# Reading a Binder Interface: HEPN Domain-Containing Protein from Thermococcus

Target, HEPN domain-containing protein: MNKYEEMLKKAHESLEASKTLLEKGFYAFALSRAYYTMFYCAEAILLTKGISVSKHSAVIALFGREFVKTGEVPHKFFTHLRTAFNLRQTADYSFVVDITEEEARENIRRAEEFLGFTRSYLSSKGFLEG

Starting design of the binder: QPVISDEAQIAGFVQLLELMEEVKKTGGDAEAAKALIEKALEDPEFLLFAQSLSDAQLRNDVEAVLDYLGSSPEERKKYKEIFMEVYRAQQ

In silico complex, binder last:
Amino acid sequence: MNKYEEMLKKAHESLEASKTLLEKGFYAFALSRAYYTMFYCAEAILLTKGISVSKHSAVIALFGREFVKTGEVPHKFFTHLRTAFNLRQTADYSFVVDITEEEARENIRRAEEFLGFTRSYLSSKGFLEG
Amino acid sequence: QPVISDEAQIAGFVQLLELMEEVKKTGGDAEAAKALIEKALEDPEFLLFAQSLSDAQLRNDVEAVLDYLGSSPEERKKYKEIFMEVYRAQQ
Repeated sequence: MNKYEEMLKKAHESLEASKTLLEKGFYAFALSRAYYTMFYCAEAILLTKGISVSKHSAVIALFGREFVKTGEVPHKFFTHLRTAFNLRQTADYSFVVDITEEEARENIRRAEEFLGFTRSYLSSKGFLEG
Repeated sequence: QPVISDEAQIAGFVQLLELMEEVKKTGGDAEAAKALIEKALEDPEFLLFAQSLSDAQLRNDVEAVLDYLGSSPEERKKYKEIFMEVYRAQQ
């Protein structure tokens, strides 16, 4: 399994974890796992240009500047990644902020869409061997 | 809070990144940093981007951009507070 397939596997596992956490009523944890799904997708896309970074701030900024601003990736995926990051940060930073079921469900849906796009993108660019 | 398009959101975020690159170049000169931020907020599209975000969301974006640019925790706190001070004064 090449590195892109490993990254997609991590993204898929994170997505499935988010769905399980949603079912159990752990909405903030579900959101966090959905965010990581999108984060791993962005990391995989960045790697297609040889960009390997681990800071969340760097992933968001470089994904936006190098792939989204250029038109290579639809603008919505930047919005989805950034807003999930901000919502996760707010929930972690403020002990009184509750993530709603609706917010968790929406972010899982966005993460699933992002993963589907990422798989197609990597496949169409020749990065996947399957 | 006004709702802006996904295109406007990325354009505004990139403008914020470019602004903070220039702010970092001031080398800690608070008055120079303030002037740059005031000038940027005169751009109606950038102002609308900032207004589309809650204060918490805007603080998070400023923090993320400064962290990406390699600002120290002290610099990030300083420039974030200067940004928010200037922004709030114009609301």

Every structure and every change in binding described here is what a computational model predicts, not something observed in an experiment.

## Trial 1: L17H

Problem: The template, meaning the best design so far, is at first the starting design. Its Leu17 sits on helix 1 of the binder and rests against the target's Arg65. The swap is L17H, which puts a polar ring where a greasy chain was. Does the interface tolerate it?

Solution: L17H underperforms the template in silico, so Leu17 stays. The model finds no placement for the His17 variant that it trusts, so its new contacts can't be read. A likely reason is that His, being more polar, is a poorer substitute for Leu's greasy surface.

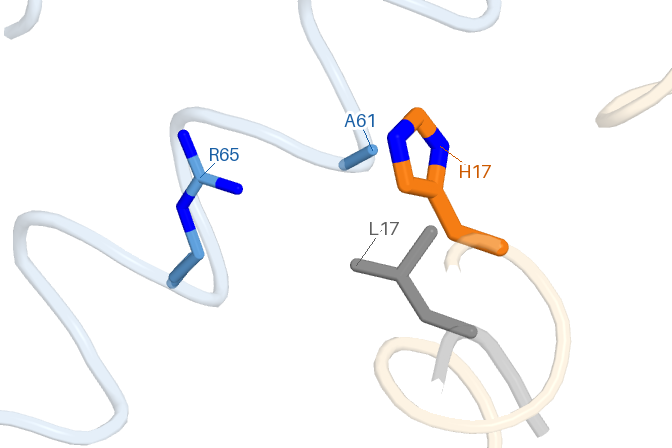
Close-up of L17H, with the old side chain in gray, the new one in orange, and the target's Ala61 and Arg65 in blue. Each close-up shows one of several predicted models, with close polar atoms joined by dashes; some don't hold up in repeat predictions, and the text doesn't count them.

## Trial 2: F13Q

Problem: One helical turn earlier, the binder's Phe13 touches the target's Ala61, Phe78 and Arg82. The swap F13Q keeps a fair-sized side chain but trades the aromatic ring for an amide. Is size enough here?

Solution: It seems not. Predicted affinity decreases, and the template keeps Phe13. Again the model offers no reliable pose for the variant. The probable cause is the loss of a nonpolar ring beside Phe78, which a polar amide replaces poorly.

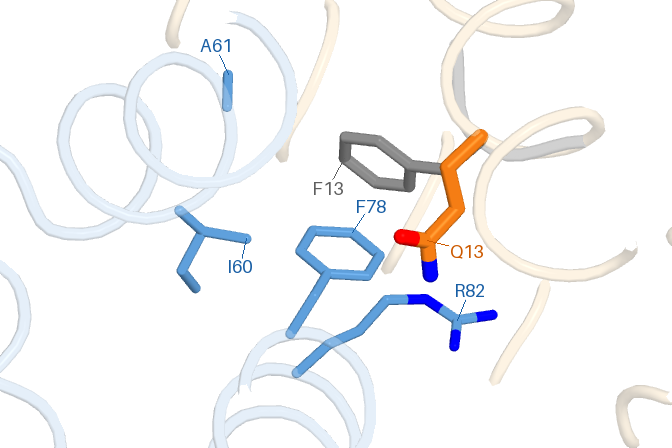
Close-up of F13Q, the variant laid onto the earlier design's pose, with the target's Ile60, Ala61, Phe78 and Arg82.

## Trial 3: I10R

Problem: Ile10, also on the binder's helix 1, nestles among the target's Gly64, Val68, Lys69, His75 and Phe78. The swap I10R brings in a long, positively charged chain. What should we expect from a charge in this setting?

Solution: The swap is expected to hurt binding, and it is not carried forward. No dependable pose emerges for Arg10. A reasonable inference is that a positive charge suits neither the greasy neighbors, Val68 and Phe78, nor the positive Lys69.

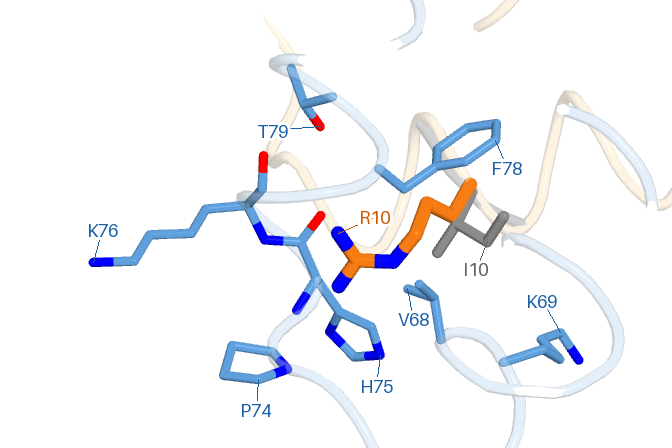
Close-up of I10R, the variant laid onto the earlier design's pose, with the target's Val68, Lys69, Pro74, His75, Phe78 and Thr79.

## Trial 4: V14F

Problem: Val14 lies on the same helix, yet it makes only marginal contact with the target's Lys69. The swap V14F replaces a small greasy side chain with a large aromatic one. Is there room for it, and something to touch?

Solution: V14F outperforms the template by a wide margin in silico and becomes the new template. Phe14 now reaches the target's Ala61, Gly64, Arg65, Lys69 and Phe78. Elsewhere, the binder's Asn60 gains a contact with Asn86, while three are lost: Ile10 with His75, Phe13 with Ala61, and Leu17 with Arg65. The likely gain is the broad nonpolar surface that Phe14 buries, which appears to outweigh those losses.

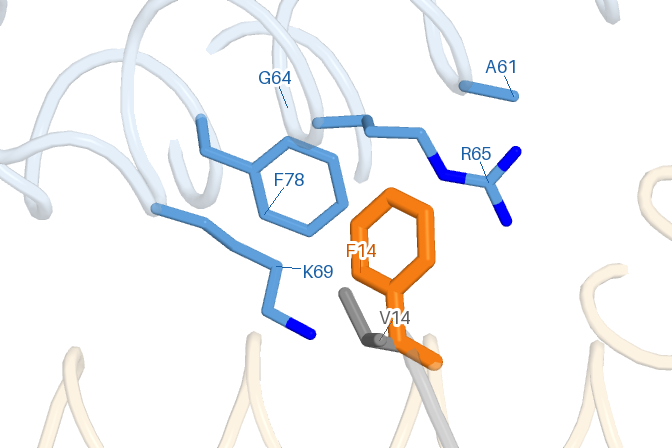
Close-up of V14F, with the target's Ala61, Gly64, Arg65, Lys69 and Phe78.

## Trial 5: I10V

Problem: With Phe14 in place, the binder's Ile10 touches the target's Gly64, Val68, Lys69 and Phe78. The swap I10V trims the side chain by one carbon and keeps it greasy. Does less bulk cost anything?

Solution: On the contrary, predicted affinity increases, and Val10 enters the template. It keeps Val68 and Phe78, gives up Gly64 and Lys69, and touches His75. Perhaps the smaller side chain simply fits better beside the bulky Phe14, though the contact list alone can't prove it.

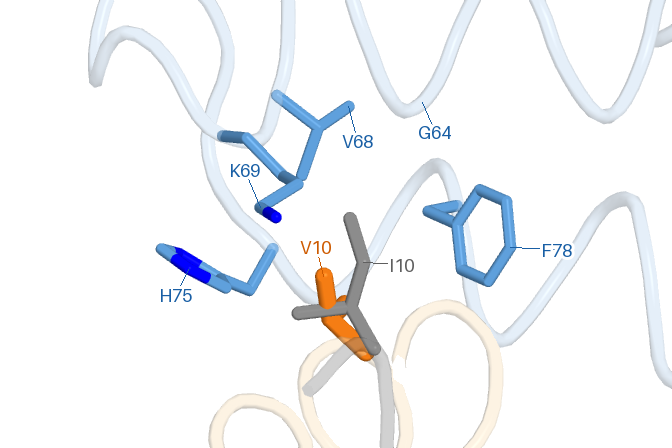
Close-up of I10V, with the target's Gly64, Val68, Lys69, His75 and Phe78.

## Trial 6: E7N

Problem: Near the start of helix 1, the binder's Glu7 leans on the target's His75. The swap E7N removes the negative charge and shortens the side chain while leaving it polar. How much can one contact at the edge matter?

Solution: A great deal, according to the model: E7N is expected to hurt binding badly, and Glu7 remains. Yet Asn7 still touches His75, just as Glu7 does. The listed contacts therefore don't explain the size of the drop.

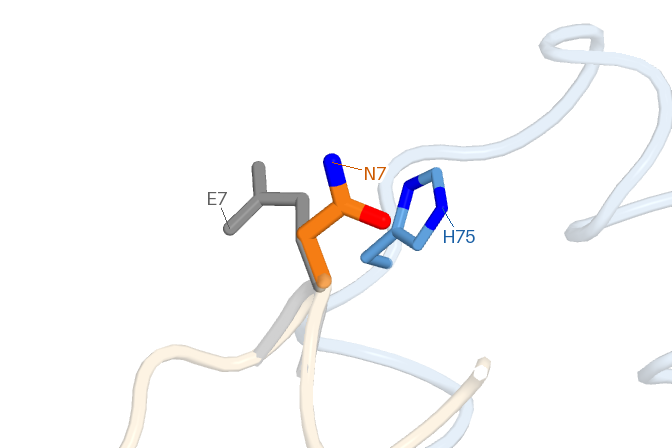
Close-up of E7N, with the target's His75.

## Trial 7: Y68K

Problem: We move to helix 4. The binder's Tyr68 lies against the target's Ser57, Ala58, Ala61 and Leu62. Its side chain hydrogen-bonds to Arg65, and its backbone hydrogen-bonds to Ser57. The swap Y68K replaces the ring with a flexible, positively charged chain. Can Lys do the same job?

Solution: Predicted affinity falls sharply, and the template is unchanged. The model can't place the variant with confidence. The likeliest trouble is charge: Lys puts a positive group near the target's own positive Arg65.

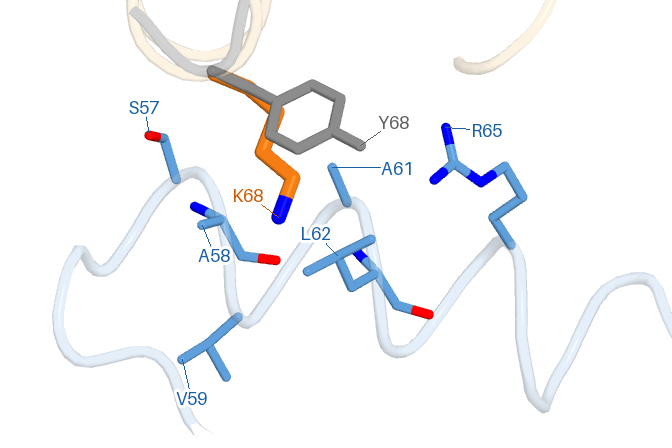
Close-up of Y68K, the variant laid onto the earlier design's pose, with the target's Ser57, Ala58, Val59, Ala61, Leu62 and Arg65.

## Trial 8: A64L

Problem: Ala64, one turn before Tyr68 on the binder's helix 4, only grazes the target's Ser57 and Phe85. The swap A64L extends a greasy side chain from the same spot. Is there a nonpolar patch within reach?

Solution: There appears to be one. A64L outperforms the template in silico and is carried forward. Leu64 makes firm contact with Ser57 and Phe85 and adds Ile60. The improvement probably comes from greasy surface meeting greasy surface at Ile60 and Phe85.

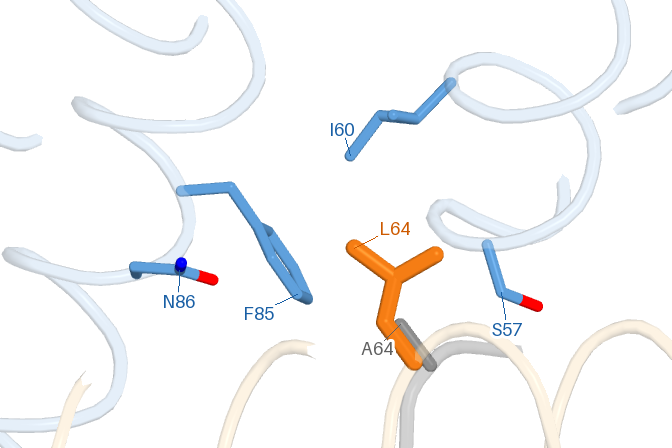
Close-up of A64L, with the target's Ser57, Ile60, Phe85 and Asn86.

## Trial 9: F13R

Problem: Back on helix 1, the binder's Phe13 now touches only the target's Phe78. Gln has already been tried here, against an earlier template. The swap F13R tests a longer side chain with a positive charge. Does the extra reach help?

Solution: It does not; the swap underperforms by a large margin in silico, and Phe13 stays. No trustworthy pose is found for Arg13. As with Gln, a polar side chain is probably a poor partner for Phe78.

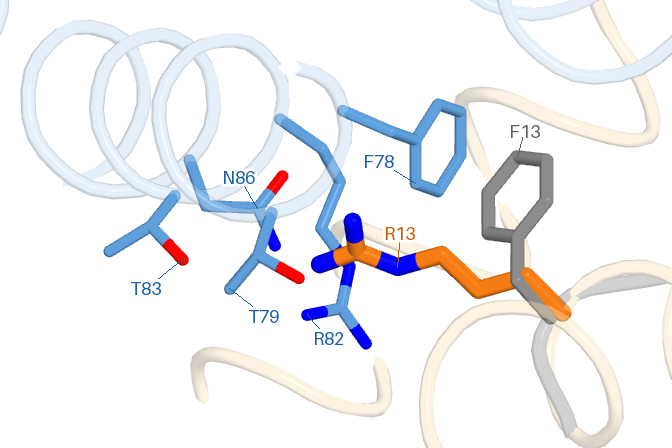
Close-up of F13R, the variant laid onto the earlier design's pose, with the target's Phe78, Thr79, Arg82, Thr83 and Asn86.

## Trial 10: A56T

Problem: Ala56 sits on the binder's helix 4 and has no lasting contact with the target. The swap A56T adds a small, partly polar side chain. Does a new contact always bring new affinity?

Solution: Here, predicted affinity is essentially unchanged, and the template keeps Ala56. Thr56 does reach the target's Thr90, so a contact is gained without a visible benefit. Presumably one small touch is worth little.

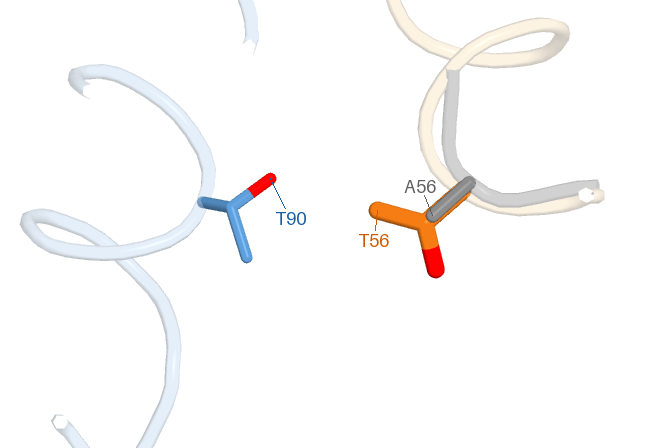
Close-up of A56T, with the target's Thr90.

## Trial 11: Y68F

Problem: Tyr68 of the binder combines an aromatic ring with a hydroxyl that hydrogen-bonds to the target's Arg65. The swap Y68F removes the hydroxyl and keeps the ring. Which part matters more?

Solution: The model sees no real difference between the two, so Tyr68 stays. Phe68 keeps the contacts with Ser57, Ala58, Ala61 and Leu62, along with the backbone hydrogen bond to Ser57, and loses only the bond to Arg65. This suggests that the ring matters more than the hydroxyl.

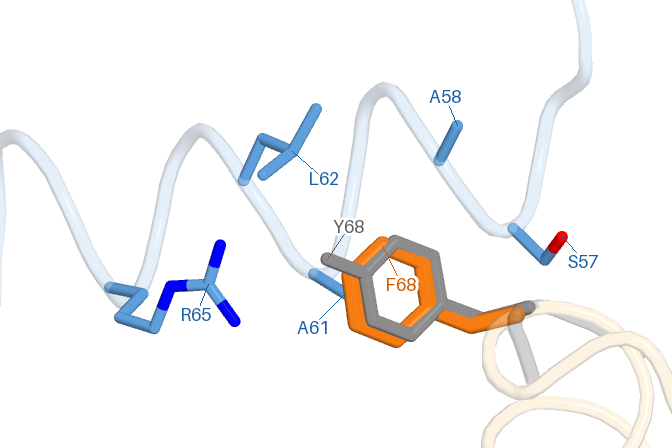
Close-up of Y68F, with the target's Ser57, Ala58, Ala61, Leu62 and Arg65.

## Trial 12: E7H

Problem: The binder's Glu7 touches the target's His75, and Asn has already been tried in its place. The swap E7H also removes the negative charge, but brings a ring. Will it follow Asn?

Solution: No; E7H performs on a par with the template in silico, and Glu7 is retained. His7 still touches His75. A negative charge thus seems dispensable here, and the contacts leave Asn's much poorer showing unexplained.

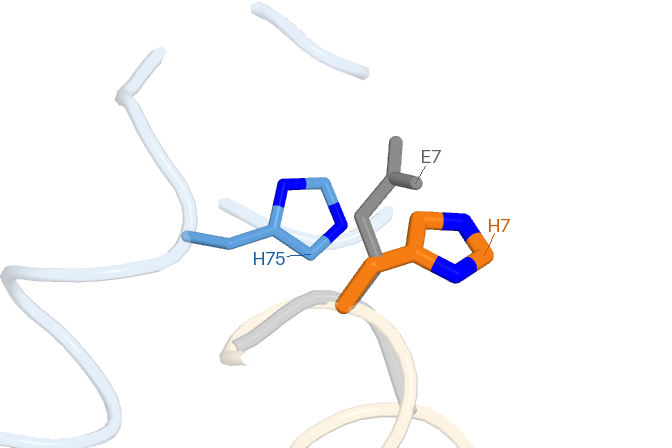
Close-up of E7H, with the target's His75.

## Trial 13: D67E

Problem: Asp67, on the binder's helix 4, touches the target's Lys55 and Ser57. Its side chain forms a salt bridge with Lys55 and a hydrogen bond to Ser57, while its backbone hydrogen-bonds to Lys55. The swap D67E keeps the charge on a chain one carbon longer. Is the exact length critical?

Solution: Predicted affinity holds about level, and Asp67 stays. Yet Glu67 is modelled touching only Ser57, without the salt bridge or hydrogen bonds. Tyr68 also loses its backbone bond to Ser57, while Phe13 gains a contact with Arg82. The retained negative charge near Lys55 may soften the loss, but the contacts don't settle it.

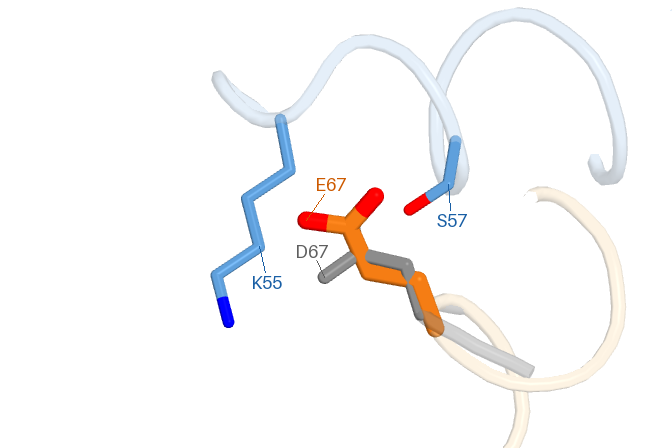
Close-up of D67E, with the target's Lys55 and Ser57.

## Trial 14: L64K

Problem: The template's Leu64 rests on the target's Ser57, Ile60 and Phe85. The swap L64K keeps a long chain but ends it in a positive charge. Can it satisfy both the greasy patch and its polar rim?

Solution: L64K is expected to hurt binding severely, so Leu64 stays. Strikingly, Lys64 keeps all three contacts and adds a hydrogen bond to Asn86, while Phe13 gains Arg82. The likely penalty is for holding a charge against nonpolar Ile60 and Phe85.

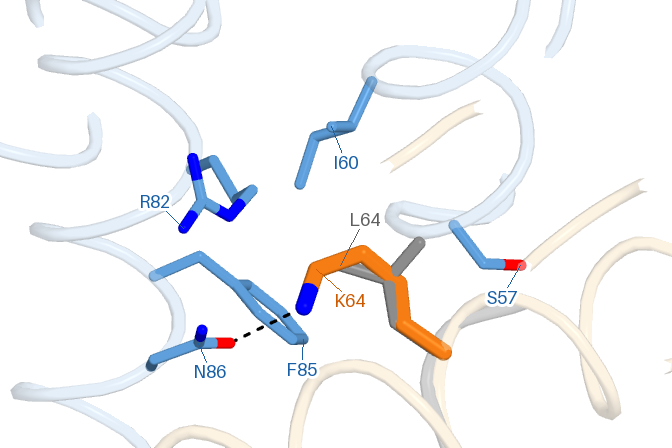
Close-up of L64K, with the target's Ser57, Ile60, Arg82, Phe85 and Asn86.

## Trial 15: Y68R

Problem: Lys and Phe have both been tried in place of the binder's Tyr68, which covers the target's Ser57, Ala58, Ala61 and Leu62 and hydrogen-bonds to Arg65. The swap Y68R offers a larger charged side chain. Does added size rescue the charge?

Solution: It doesn't: predicted affinity decreases greatly, and the template stands. Arg68 still covers the same four residues, but both hydrogen bonds, to Ser57 and Arg65, are gone. Phe13 gains Arg82. As with Lys, a positive charge near Arg65 is the probable problem.

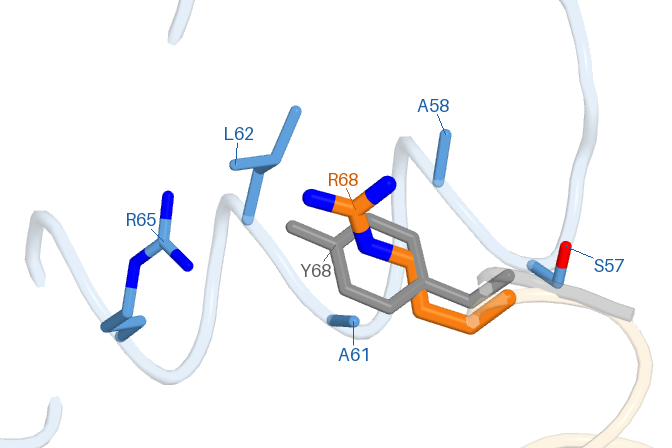
Close-up of Y68R, with the target's Ser57, Ala58, Ala61, Leu62 and Arg65.

## Trial 16: L53M

Problem: Leu53 lies in a loop of the binder and only brushes the target's Arg82. The swap L53M exchanges one greasy side chain for another, more flexible one. Is there anything to win at this margin?

Solution: The two come out nearly even in silico, and Leu53 remains. Met53 brushes Arg82 just as lightly, although Phe13 now touches that residue too. Similar chemistry at a slight contact probably changes little.

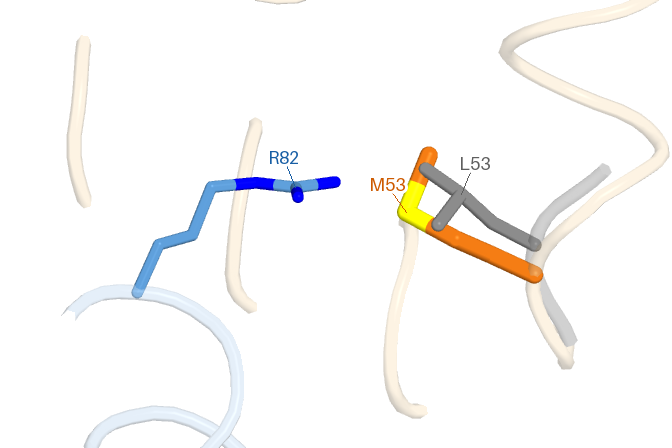
Close-up of L53M, with the target's Arg82.

## Trial 17: L64F

Problem: The binder's Leu64 meets the target's Ser57, Ile60 and Phe85. The swap L64F stays nonpolar and adds an aromatic ring. If greasy is good here, is bigger better?

Solution: Not by this prediction: L64F underperforms the template, which keeps Leu64. Phe64 touches the same three residues, and Phe13 gains Arg82, but Tyr68 loses its backbone hydrogen bond to Ser57. The bulkier ring may fit less comfortably in this spot.

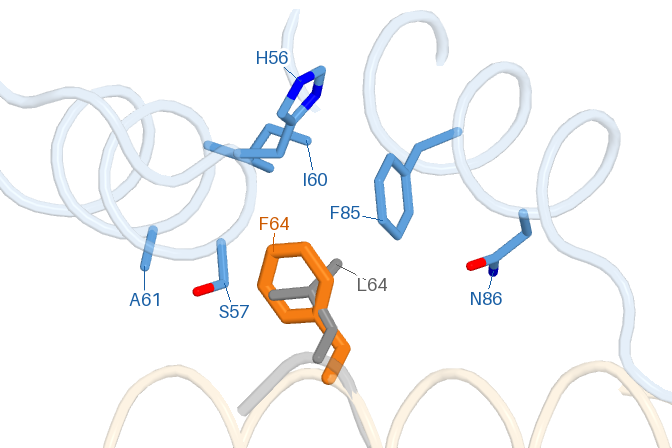
Close-up of L64F, with the target's His56, Ser57, Ile60, Ala61, Phe85 and Asn86.

## The final design

The best design overall is the template as it stands after A64L. It carries V14F/I10V/A64L and is predicted to bind far better than the starting design.

Final design of the binder: QPVISDEAQVAGFFQLLELMEEVKKTGGDAEAAKALIEKALEDPEFLLFAQSLSDAQLRNDVELVLDYLGSSPEERKKYKEIFMEVYRAQQ

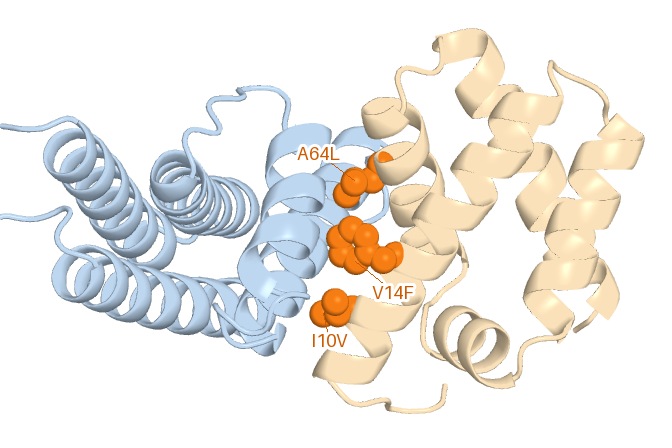
The whole final complex, with the target in pale blue, the binder in pale orange, and the side chains that differ from the start as orange spheres.

## What this target wants from a binder

The predictions favor a binder that lays two helices on the target and gives each a nonpolar core. On helix 1, position 14 favors a large aromatic such as Phe, which spreads over Ala61, Gly64, Arg65, Lys69 and Phe78. Position 13 favors keeping Phe beside Phe78; Gln and Arg both fare worse. Position 10 favors a compact greasy side chain, with Val preferred to Ile once Phe14 is present, and Arg disfavored. Leu is the better choice at position 17, though only His has been compared.

On helix 4, position 64 favors a mid-sized greasy side chain. Leu beats Ala, Phe and especially Lys against Ile60 and Phe85. Position 68 wants an aromatic ring, Tyr or Phe, over Ala58, Ala61 and Leu62, and a positive charge there is strongly disfavored. At position 67, Asp and Glu score alike, so a negative charge near Lys55 is a sensible default, though no neutral residue has been tested. Asp61, which forms a salt bridge with Arg82, is never varied, so its worth remains untested.

Position 7 accepts Glu or His but not Asn, for reasons the contacts don't show. Positions 53 and 56 seem to offer little. Above all, the predictions advise against placing positive charges in the greasy center or near Arg65, and against judging a swap by its contacts alone: Lys64 and Arg68 keep most of theirs and still fare far worse.